# An antibody Fv against cystatin B

The target is cystatin B from Anas: MLCGGASATKPATSETQKIADEVKPQLEEKEGKTFDVFTAVEYKTQVVAGTNYFIKVHVGNDEFVHLRVFKSLPHENKPLSLHGYQSSKLKHDELTYF

The starting heavy (HC) and light (LC) chains, each numbered sequentially, are: VH: DVQLQESGPSLVKPSQTLSLTCSVTGDSVKRRSWSWIRKFPGNRLEYMGFVDSKGKTYYNPSLKSRISITRDTSKNQYYLDLNSVTTEDTATYYCANRNLYYWGQGTLVTVSA VL: DIVLTQSPATLSVTPGNSVSLSCRASQSIDFVLHWYQQKSHESPRLLIKYADIRESGIPSRFSGSGSGTDFTLSINSVETEDFGMYFCQQPLGDPYTFGGGTKLEIK

In silico complex, binder last:
Amino acid sequence: MLCGGASATKPATSETQKIADEVKPQLEEKEGKTFDVFTAVEYKTQVVAGTNYFIKVHVGNDEFVHLRVFKSLPHENKPLSLHGYQSSKLKHDELTYF
Amino acid sequence: DVQLQESGPSLVKPSQTLSLTCSVTGDSVKRRSWSWIRKFPGNRLEYMGFVDSKGKTYYNPSLKSRISITRDTSKNQYYLDLNSVTTEDTATYYCANRNLYYWGQGTLVTVSA
Amino acid sequence: DIVLTQSPATLSVTPGNSVSLSCRASQSIDFVLHWYQQKSHESPRLLIKYADIRESGIPSRFSGSGSGTDFTLSINSVETEDFGMYFCQQPLGDPYTFGGGTKLEIK
């Protein structure tokens, strides 16, 4: 019944890549491995008390991960935080709200 | 910190196989993808190929079946073999990780009769 | 193969002046282009990744711009240590390819 402040899925930009790169170390720690390929391909946003970014990232070998990255409100000046992720995704798996 | 160092002969005769070793410290060869790049006289760079963390290889089609990239995870090394070399294979050879953030110092290999 | 064409091949500049180096791709590579500097007898050094993200430790006088097929590396107020070769590189298509390079030299 209620709709969130969600956006359509958009192609990644270098700004999207910058967001992904900022949380890459957090993902690598949680996964216990390094990613030699980490290219953002698309994203969408959700307005909360801040903004959630849902980013599809290509990690090589036709494998993808979906990230949920929280960006706090501007006046809070907090670093980006990886709040969730889904590994072992495929190219055509749609970004969801998770 | 990840460091890479090339080693091998500096002179190879035409028709022979060029063989180089890359020694990796500061990371495990098993855990990343590792590549070879060469720079020709005249400053042209060519990405030759890589071996991934599962040992699978990708080779630049320009090198066809002449190239082989292998690894020895127990020695933390990976290798380049380039068969049937000609003087046109004279270049500085670099090892690097797949996405080219870490580079070795390079080694000049001259192919000459 | 994705061809990267760099221009000019050589760029002569007096230190203190600003320059722009061009890299053009034969097909769209979105934002996925890296810039490298190589001085004599050194390994290539990553300057800019993903068209406009400056690598850690790179001076702010270096900047990148562009997307699609047209990319620019800008150096504001060139310093004597900046002279050398500059290469663009794309890791989007297989094989990875480099531009032919631009030599930055003192005027």

All structures and binding outcomes here are computed predictions, not measurements.

## The target helix and CDR-L2

The first variant swaps framework residue LC Lys49 to Arg, where the lysine only grazes target Asp21. Once this swap is made, binding is expected to increase relative to the starting design. The arginine forms a salt bridge with Asp21, probably helped by its longer reach, and the variant becomes the baseline.

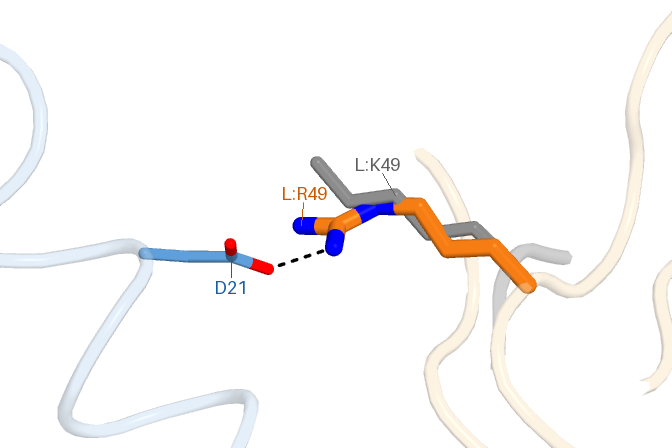
LC Lys49 to Arg near target Asp21, with the old side chain gray, the new one orange and target residues blue. In every panel, a dashed line is a polar contact in that particular model; only those that persist from model to model count as bonds in the text.

Next come LC Phe31 to Leu and LC Asp52 to Ala. The phenylalanine, in CDR-L1, lies against target Ala12, Thr13, Ser14 and Gln17, while the aspartate, in CDR-L2, hydrogen-bonds to Ser14. The pair is expected to weaken binding greatly. No reliable pose emerges; losing either the ring or the hydrogen bond could be responsible.

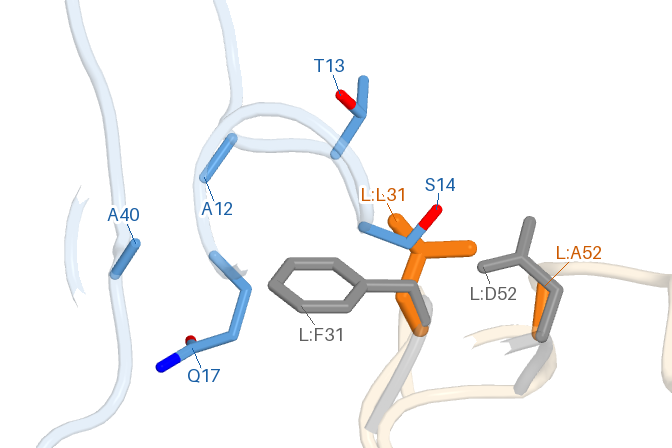
LC Phe31 to Leu and LC Asp52 to Ala, overlaid on the baseline pose near target Ala12 to Ser14 and Gln17.

Another variant combines HC Asp52 to Tyr, LC Asp52 to Gln and LC Ile53 to Trp. The HC aspartate skims target Asn61, the LC aspartate bonds to Ser14, and the isoleucine rests on Ser14, Gln17 and Lys18. According to the prediction, it binds far worse than the baseline. Its placement is uncertain, perhaps because three larger side chains crowd the interface.

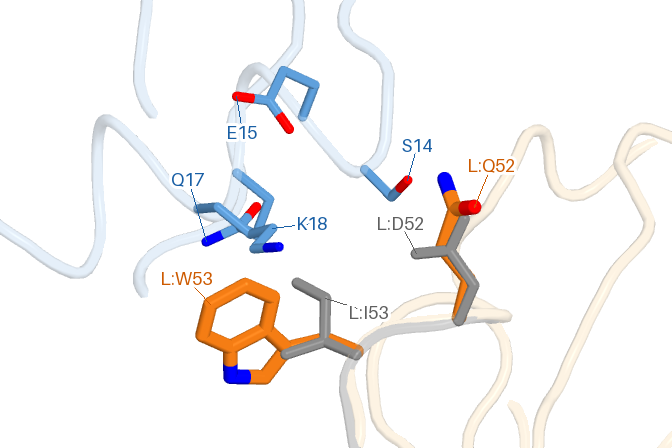
LC Ile53 to Trp and LC Asp52 to Gln, overlaid on the baseline pose near target Ser14, Glu15, Gln17 and Lys18.

## The Asp36 loop and the Thr39 strand

HC Arg32 to Tyr and HC Ser33 to Arg, both in CDR-H1, accompany LC Arg49 to Leu. HC Arg32 brushes target Thr34 and Asp36, HC Ser33 packs against Asp36 with hydrogen bonds, and LC Arg49 pairs with Asp21. If the binder undergoes these swaps, the complex is predicted to form far less readily. The model finds no settled pose. Leucine cannot make the salt bridge, and arginine may be too large for the serine's place.

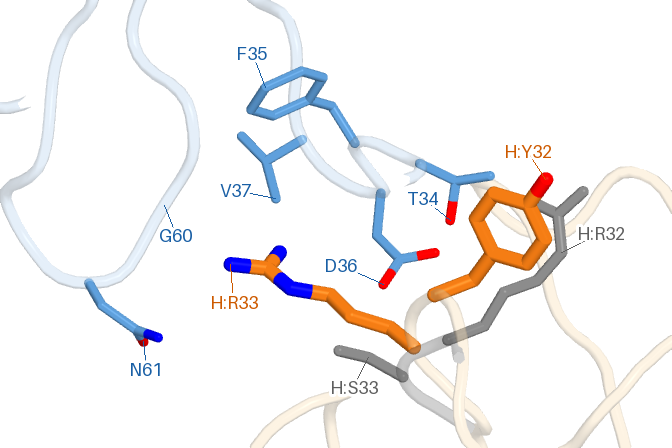
HC Ser33 to Arg and HC Arg32 to Tyr, overlaid on the baseline pose near target Thr34 to Val37 and Asn61.

In CDR-L1, LC Phe31 to Tyr comes with LC Val32 to Asp. The ring covers target Ala12 to Ser14 and Gln17, and the valine just reaches Thr39. Were the binder to take on both, the predicted result would be a large loss of binding. There is no dependable pose; burying a new hydroxyl or a new charge may be costly.

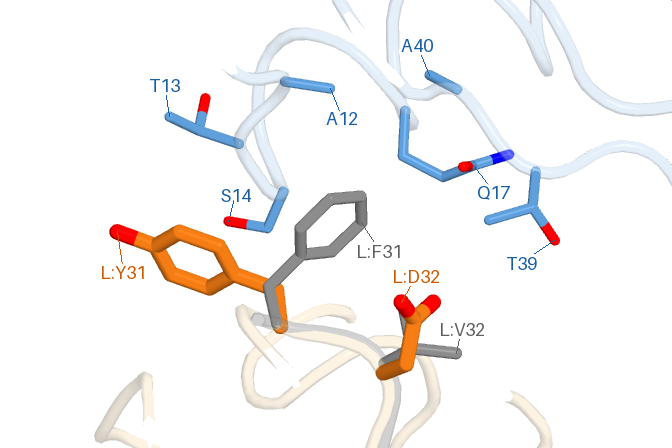
LC Phe31 to Tyr and LC Val32 to Asp, overlaid on the baseline pose near target Ala12 to Ser14, Gln17 and Thr39.

The next swaps are HC Ser33 to Ala, HC Asn99 to Thr and LC Asp30 to Gln. The serine bonds to target Asp36, the CDR-H3 asparagine bonds to that residue's backbone, and the aspartate has no lasting contact. With these swaps, binding is expected to increase, and all three join the baseline.

HC Ala33 keeps the backbone hydrogen bond to Asp36, HC Thr99 packs against Val37, and LC Gln30 grazes Val41. LC Tyr50 gains packing on Thr39, while HC Arg31 loses a backbone bond to Thr34. Added nonpolar contact may outweigh the lost hydrogen bonds, though no single swap can be credited.

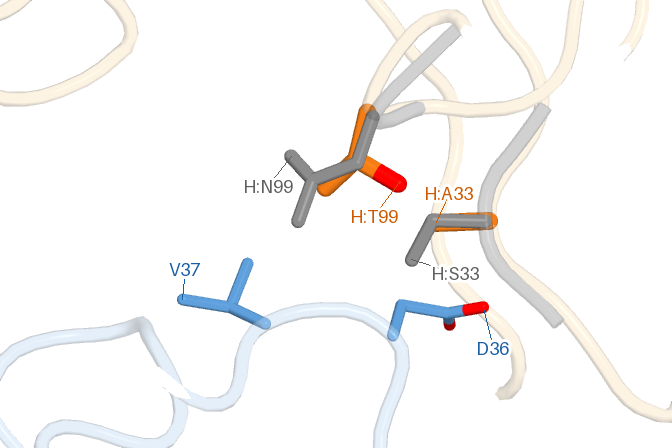
HC Ser33 to Ala and HC Asn99 to Thr beside target Asp36 and Val37.

## The Thr34 edge and the Gln17 patch

HC Arg31 to His is paired with LC Tyr50 to Trp. The arginine hydrogen-bonds to target Thr34; the tyrosine lies on Gln17 and Thr39 and bonds to the latter. The pair is expected to weaken binding sharply.

The histidine makes a backbone bond to Thr34, and HC Arg98 gains packing on Asp36. The tryptophan keeps the tyrosine's packing but bonds to Asp21 instead. LC Arg49 loses its salt bridge, and LC Ile53 leaves Gln17. This variant alone cannot show which swap is costly.

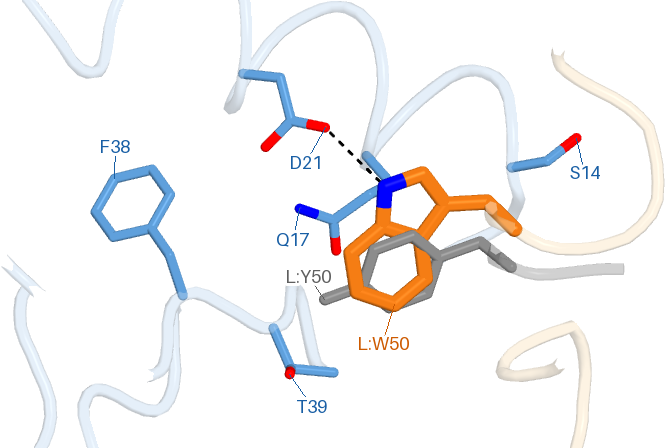
LC Tyr50 to Trp among target Ser14, Gln17, Asp21, Phe38 and Thr39.

HC Asp52 to Glu and LC Asp52 to Lys alter a faint contact with target Asn61 and the hydrogen bond to Ser14, respectively. According to the prediction, this variant binds far worse than the baseline. No convincing pose remains. A lysine cannot accept the serine's hydrogen bond and may repel target Lys18, although the HC swap could also contribute.

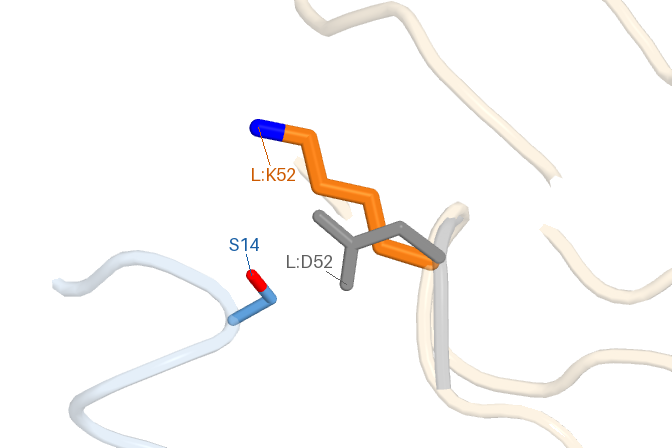
LC Asp52 to Lys, overlaid on the baseline pose beside target Ser14.

LC Tyr50 to Trp returns, now with HC Tyr101 to Glu. The LC tyrosine sits on target Gln17 and Thr39, while the HC tyrosine has no steady contact. If the binder undergoes both swaps, the complex is predicted to form more readily. Both are carried forward.

The tryptophan again packs on Gln17 and Thr39 and bonds to Asp21, with the same losses at LC Arg49 and LC Ile53. HC Glu101 makes no steady contact either. Since the tryptophan behaves alike in both variants, their difference likely comes from its partners: the histidine may hurt, the glutamate may help indirectly, or both.

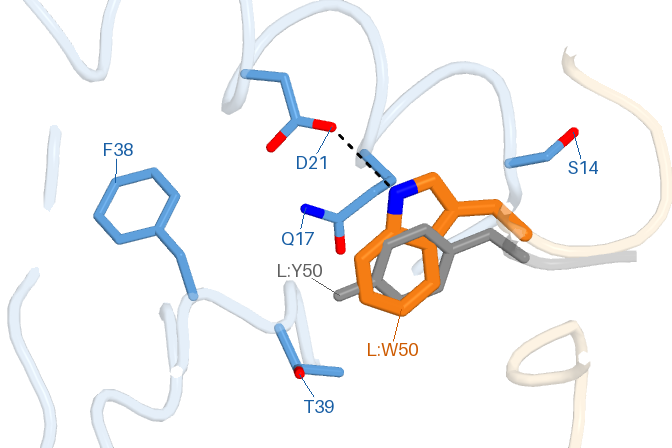
LC Tyr50 to Trp beside target Ser14, Gln17, Asp21, Phe38 and Thr39.

HC Arg31 to Tyr, on its own, replaces the residue that hydrogen-bonds to target Thr34. Were the binder to take it on, the modelled result would be a loss of binding. The tyrosine only skims Thr34. Together with the histidine variant, this suggests that a flexible, charged side chain suits the site better than a ring.

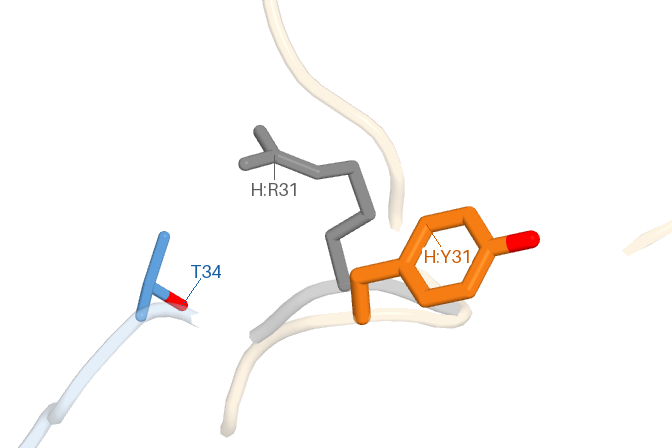
HC Arg31 to Tyr beside target Thr34.

## Val37 and the interface rim

HC Arg98 to Lys, LC Phe31 to Asn and LC Tyr96 to Phe come together. The arginine lies on target Asp36 and Val37, the phenylalanine covers Ala12 to Ser14 and Gln17, and the CDR-L3 tyrosine brushes Val37. With all three, binding is expected to fall far below the baseline. The pose is unresolved. Replacing a broad ring with a small amide is a plausible cause, but is not isolated.

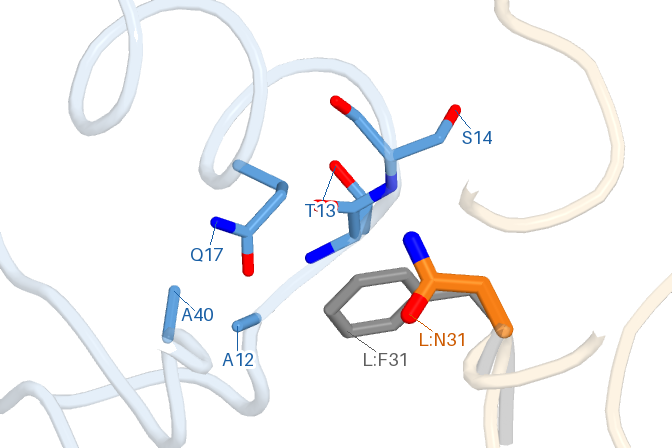
LC Phe31 to Asn, overlaid on the baseline pose near target Ala12 to Ser14, Gln17 and Ala40.

HC Thr99 to Tyr accompanies LC Ile53 to Trp. Here the threonine lightly touches target Asp36 and Val37, and the isoleucine rests on Ser14 and Lys18. These swaps are expected to weaken binding severely. As in the earlier variant with LC Trp53, no trustworthy pose results, so one or both sites may lack room for a large ring.

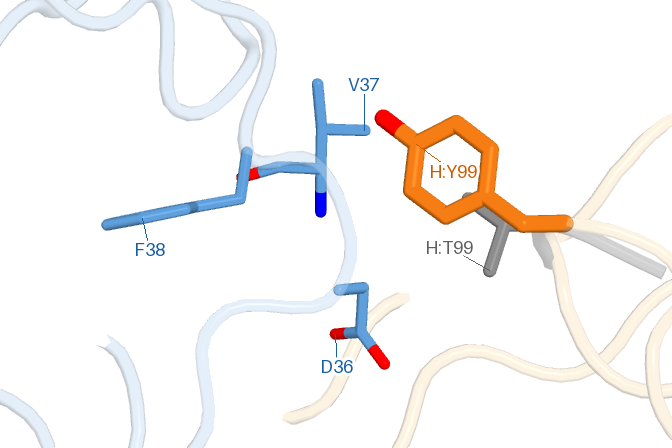
HC Thr99 to Tyr, overlaid on the baseline pose near target Asp36, Val37 and Phe38.

HC Asp52 to Asn, LC Ala51 to Leu and LC Gly93 to Thr all lie at the margins. The aspartate grazes target Asn61, and the other two have no regular contact. According to the prediction, this variant binds better, and it becomes the baseline. The new residues touch no more than the old ones, though HC Arg31 regains its backbone bond to Thr34. The contacts do not reveal which swap helps.

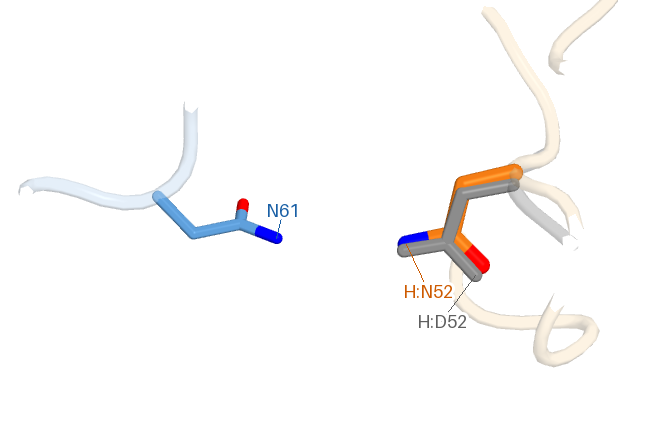
HC Asp52 to Asn beside target Asn61.

## The helix face and Asp36

LC Trp50 to Asn changes the residue that packs on target Gln17 and Thr39 and bonds to Asp21. If the binder undergoes this swap, the complex is predicted to form much less readily.

The asparagine retains only Gln17. LC Arg49 recovers its salt bridge to Asp21, LC Asp52 gains one to Lys18, and LC Leu51 meets Ser14. These gains apparently cannot replace a ring spanning helix and strand.

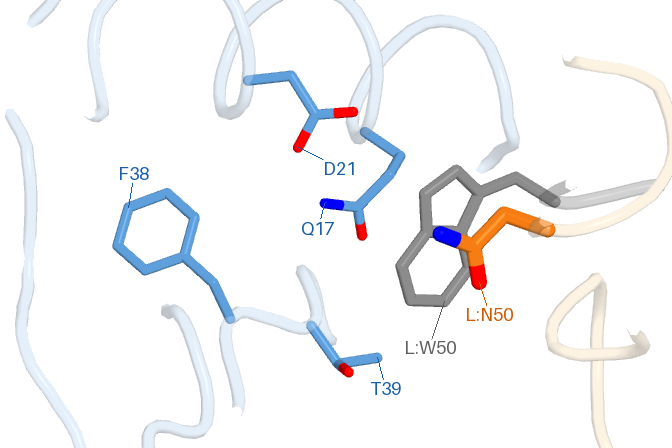
LC Trp50 to Asn near target Gln17, Asp21, Phe38 and Thr39.

HC Thr99 to Pro joins LC Phe31 to Leu and LC Trp50 to Phe. The threonine packs on target Val37, the phenylalanine on Ala12 to Ser14 and Gln17, and the tryptophan on Gln17 and Thr39 while bonding to Asp21. Were the binder to take on all three, a large loss of binding would be expected. No clear pose is found. Both LC side chains shrink and proline may distort CDR-H3, so the cause is ambiguous.

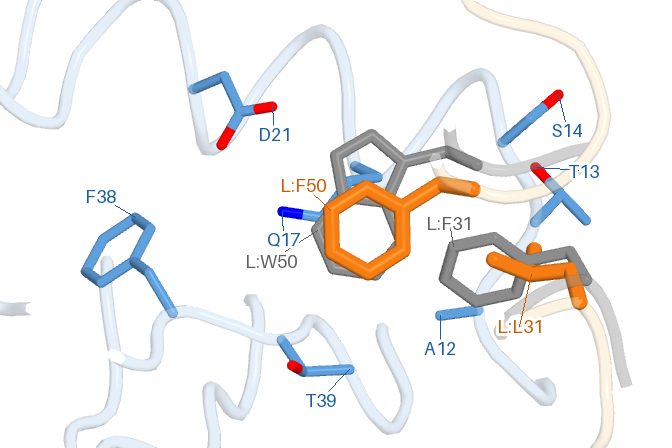
LC Phe31 to Leu and LC Trp50 to Phe, overlaid on the baseline pose near target Ala12 to Ser14, Gln17, Asp21 and Thr39.

HC Ala33 to Asn enlarges a residue that packs against target Asp36 and holds it through a backbone hydrogen bond. With this swap, binding is expected to decrease steeply. The asparagine keeps both contacts, but HC Arg98 loses its packing on Asp36, and HC Thr99 shifts from Val37 to Asp36. The extra bulk probably disturbs the fit of CDR-H3.

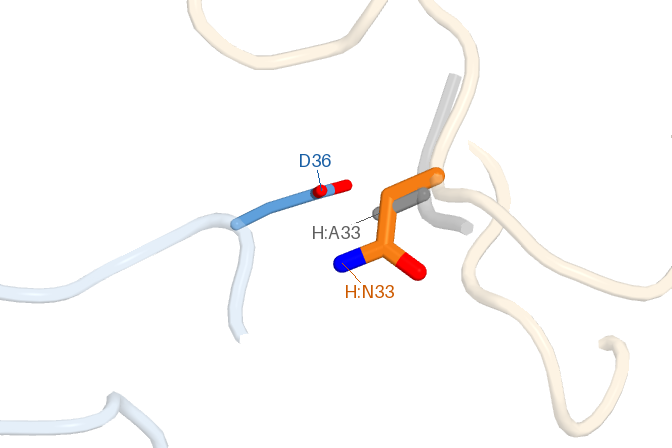
HC Ala33 to Asn beside target Asp36.

LC Phe31 to Leu, now alone, removes the ring lying across target Ala12, Thr13, Ser14 and Gln17. It is expected to weaken binding greatly, and the model cannot place the complex with confidence. Leucine is also hydrophobic, so the ring's flat, broad shape likely matters. This swap could account for the losses in both earlier variants containing it.

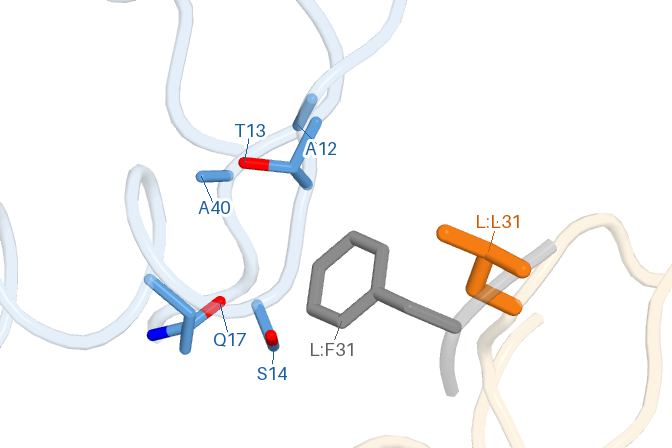
LC Phe31 to Leu near target Ala12, Thr13, Ser14, Gln17 and Ala40.

## The overall design and the target's preferences

The best design is the baseline established by HC Asp52 to Asn, LC Ala51 to Leu and LC Gly93 to Thr. It also carries HC Ala33, Thr99 and Glu101, and LC Gln30, Arg49 and Trp50. It is predicted to bind far better than the starting design, with a confidently modelled interface.

Its sequences are: VH: DVQLQESGPSLVKPSQTLSLTCSVTGDSVKRRAWSWIRKFPGNRLEYMGFVNSKGKTYYNPSLKSRISITRDTSKNQYYLDLNSVTTEDTATYYCANRTLEYWGQGTLVTVSA VL: DIVLTQSPATLSVTPGNSVSLSCRASQSIQFVLHWYQQKSHESPRLLIRWLDIRESGIPSRFSGSGSGTDFTLSINSVETEDFGMYFCQQPLTDPYTFGGGTKLEIK

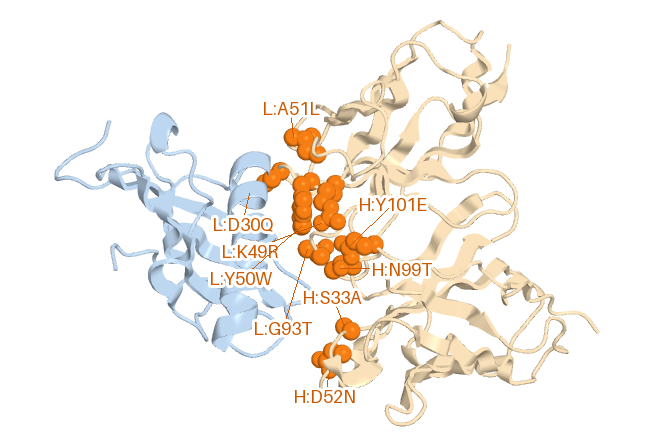
The whole final complex, with the target pale blue, the binder pale orange and side chains that differ from the start as orange spheres.

Around the target helix, the predictions favor two aromatic side chains: LC Phe31 over Ala12 to Ser14 and Gln17, and LC Trp50 across Gln17 and Thr39 with a hydrogen bond to Asp21. They also favor keeping LC Asp52 against Ser14 and LC Ile53 against Lys18, although neither is changed alone.

Along the target loop from Thr34 to Val37, they favor HC Arg31 at Thr34, a small HC residue 33 whose backbone bonds to Asp36, HC Arg98 packed on Asp36, and a compact HC Thr99 on Val37.

The predictions argue most directly against shrinking either LC ring, enlarging HC residue 33 to Asn or placing a ring at HC position 31. Large aromatics at LC position 53 or HC position 99 look risky too, on evidence from combined swaps. Extra salt bridges are not predicted to make up for lost aromatic packing.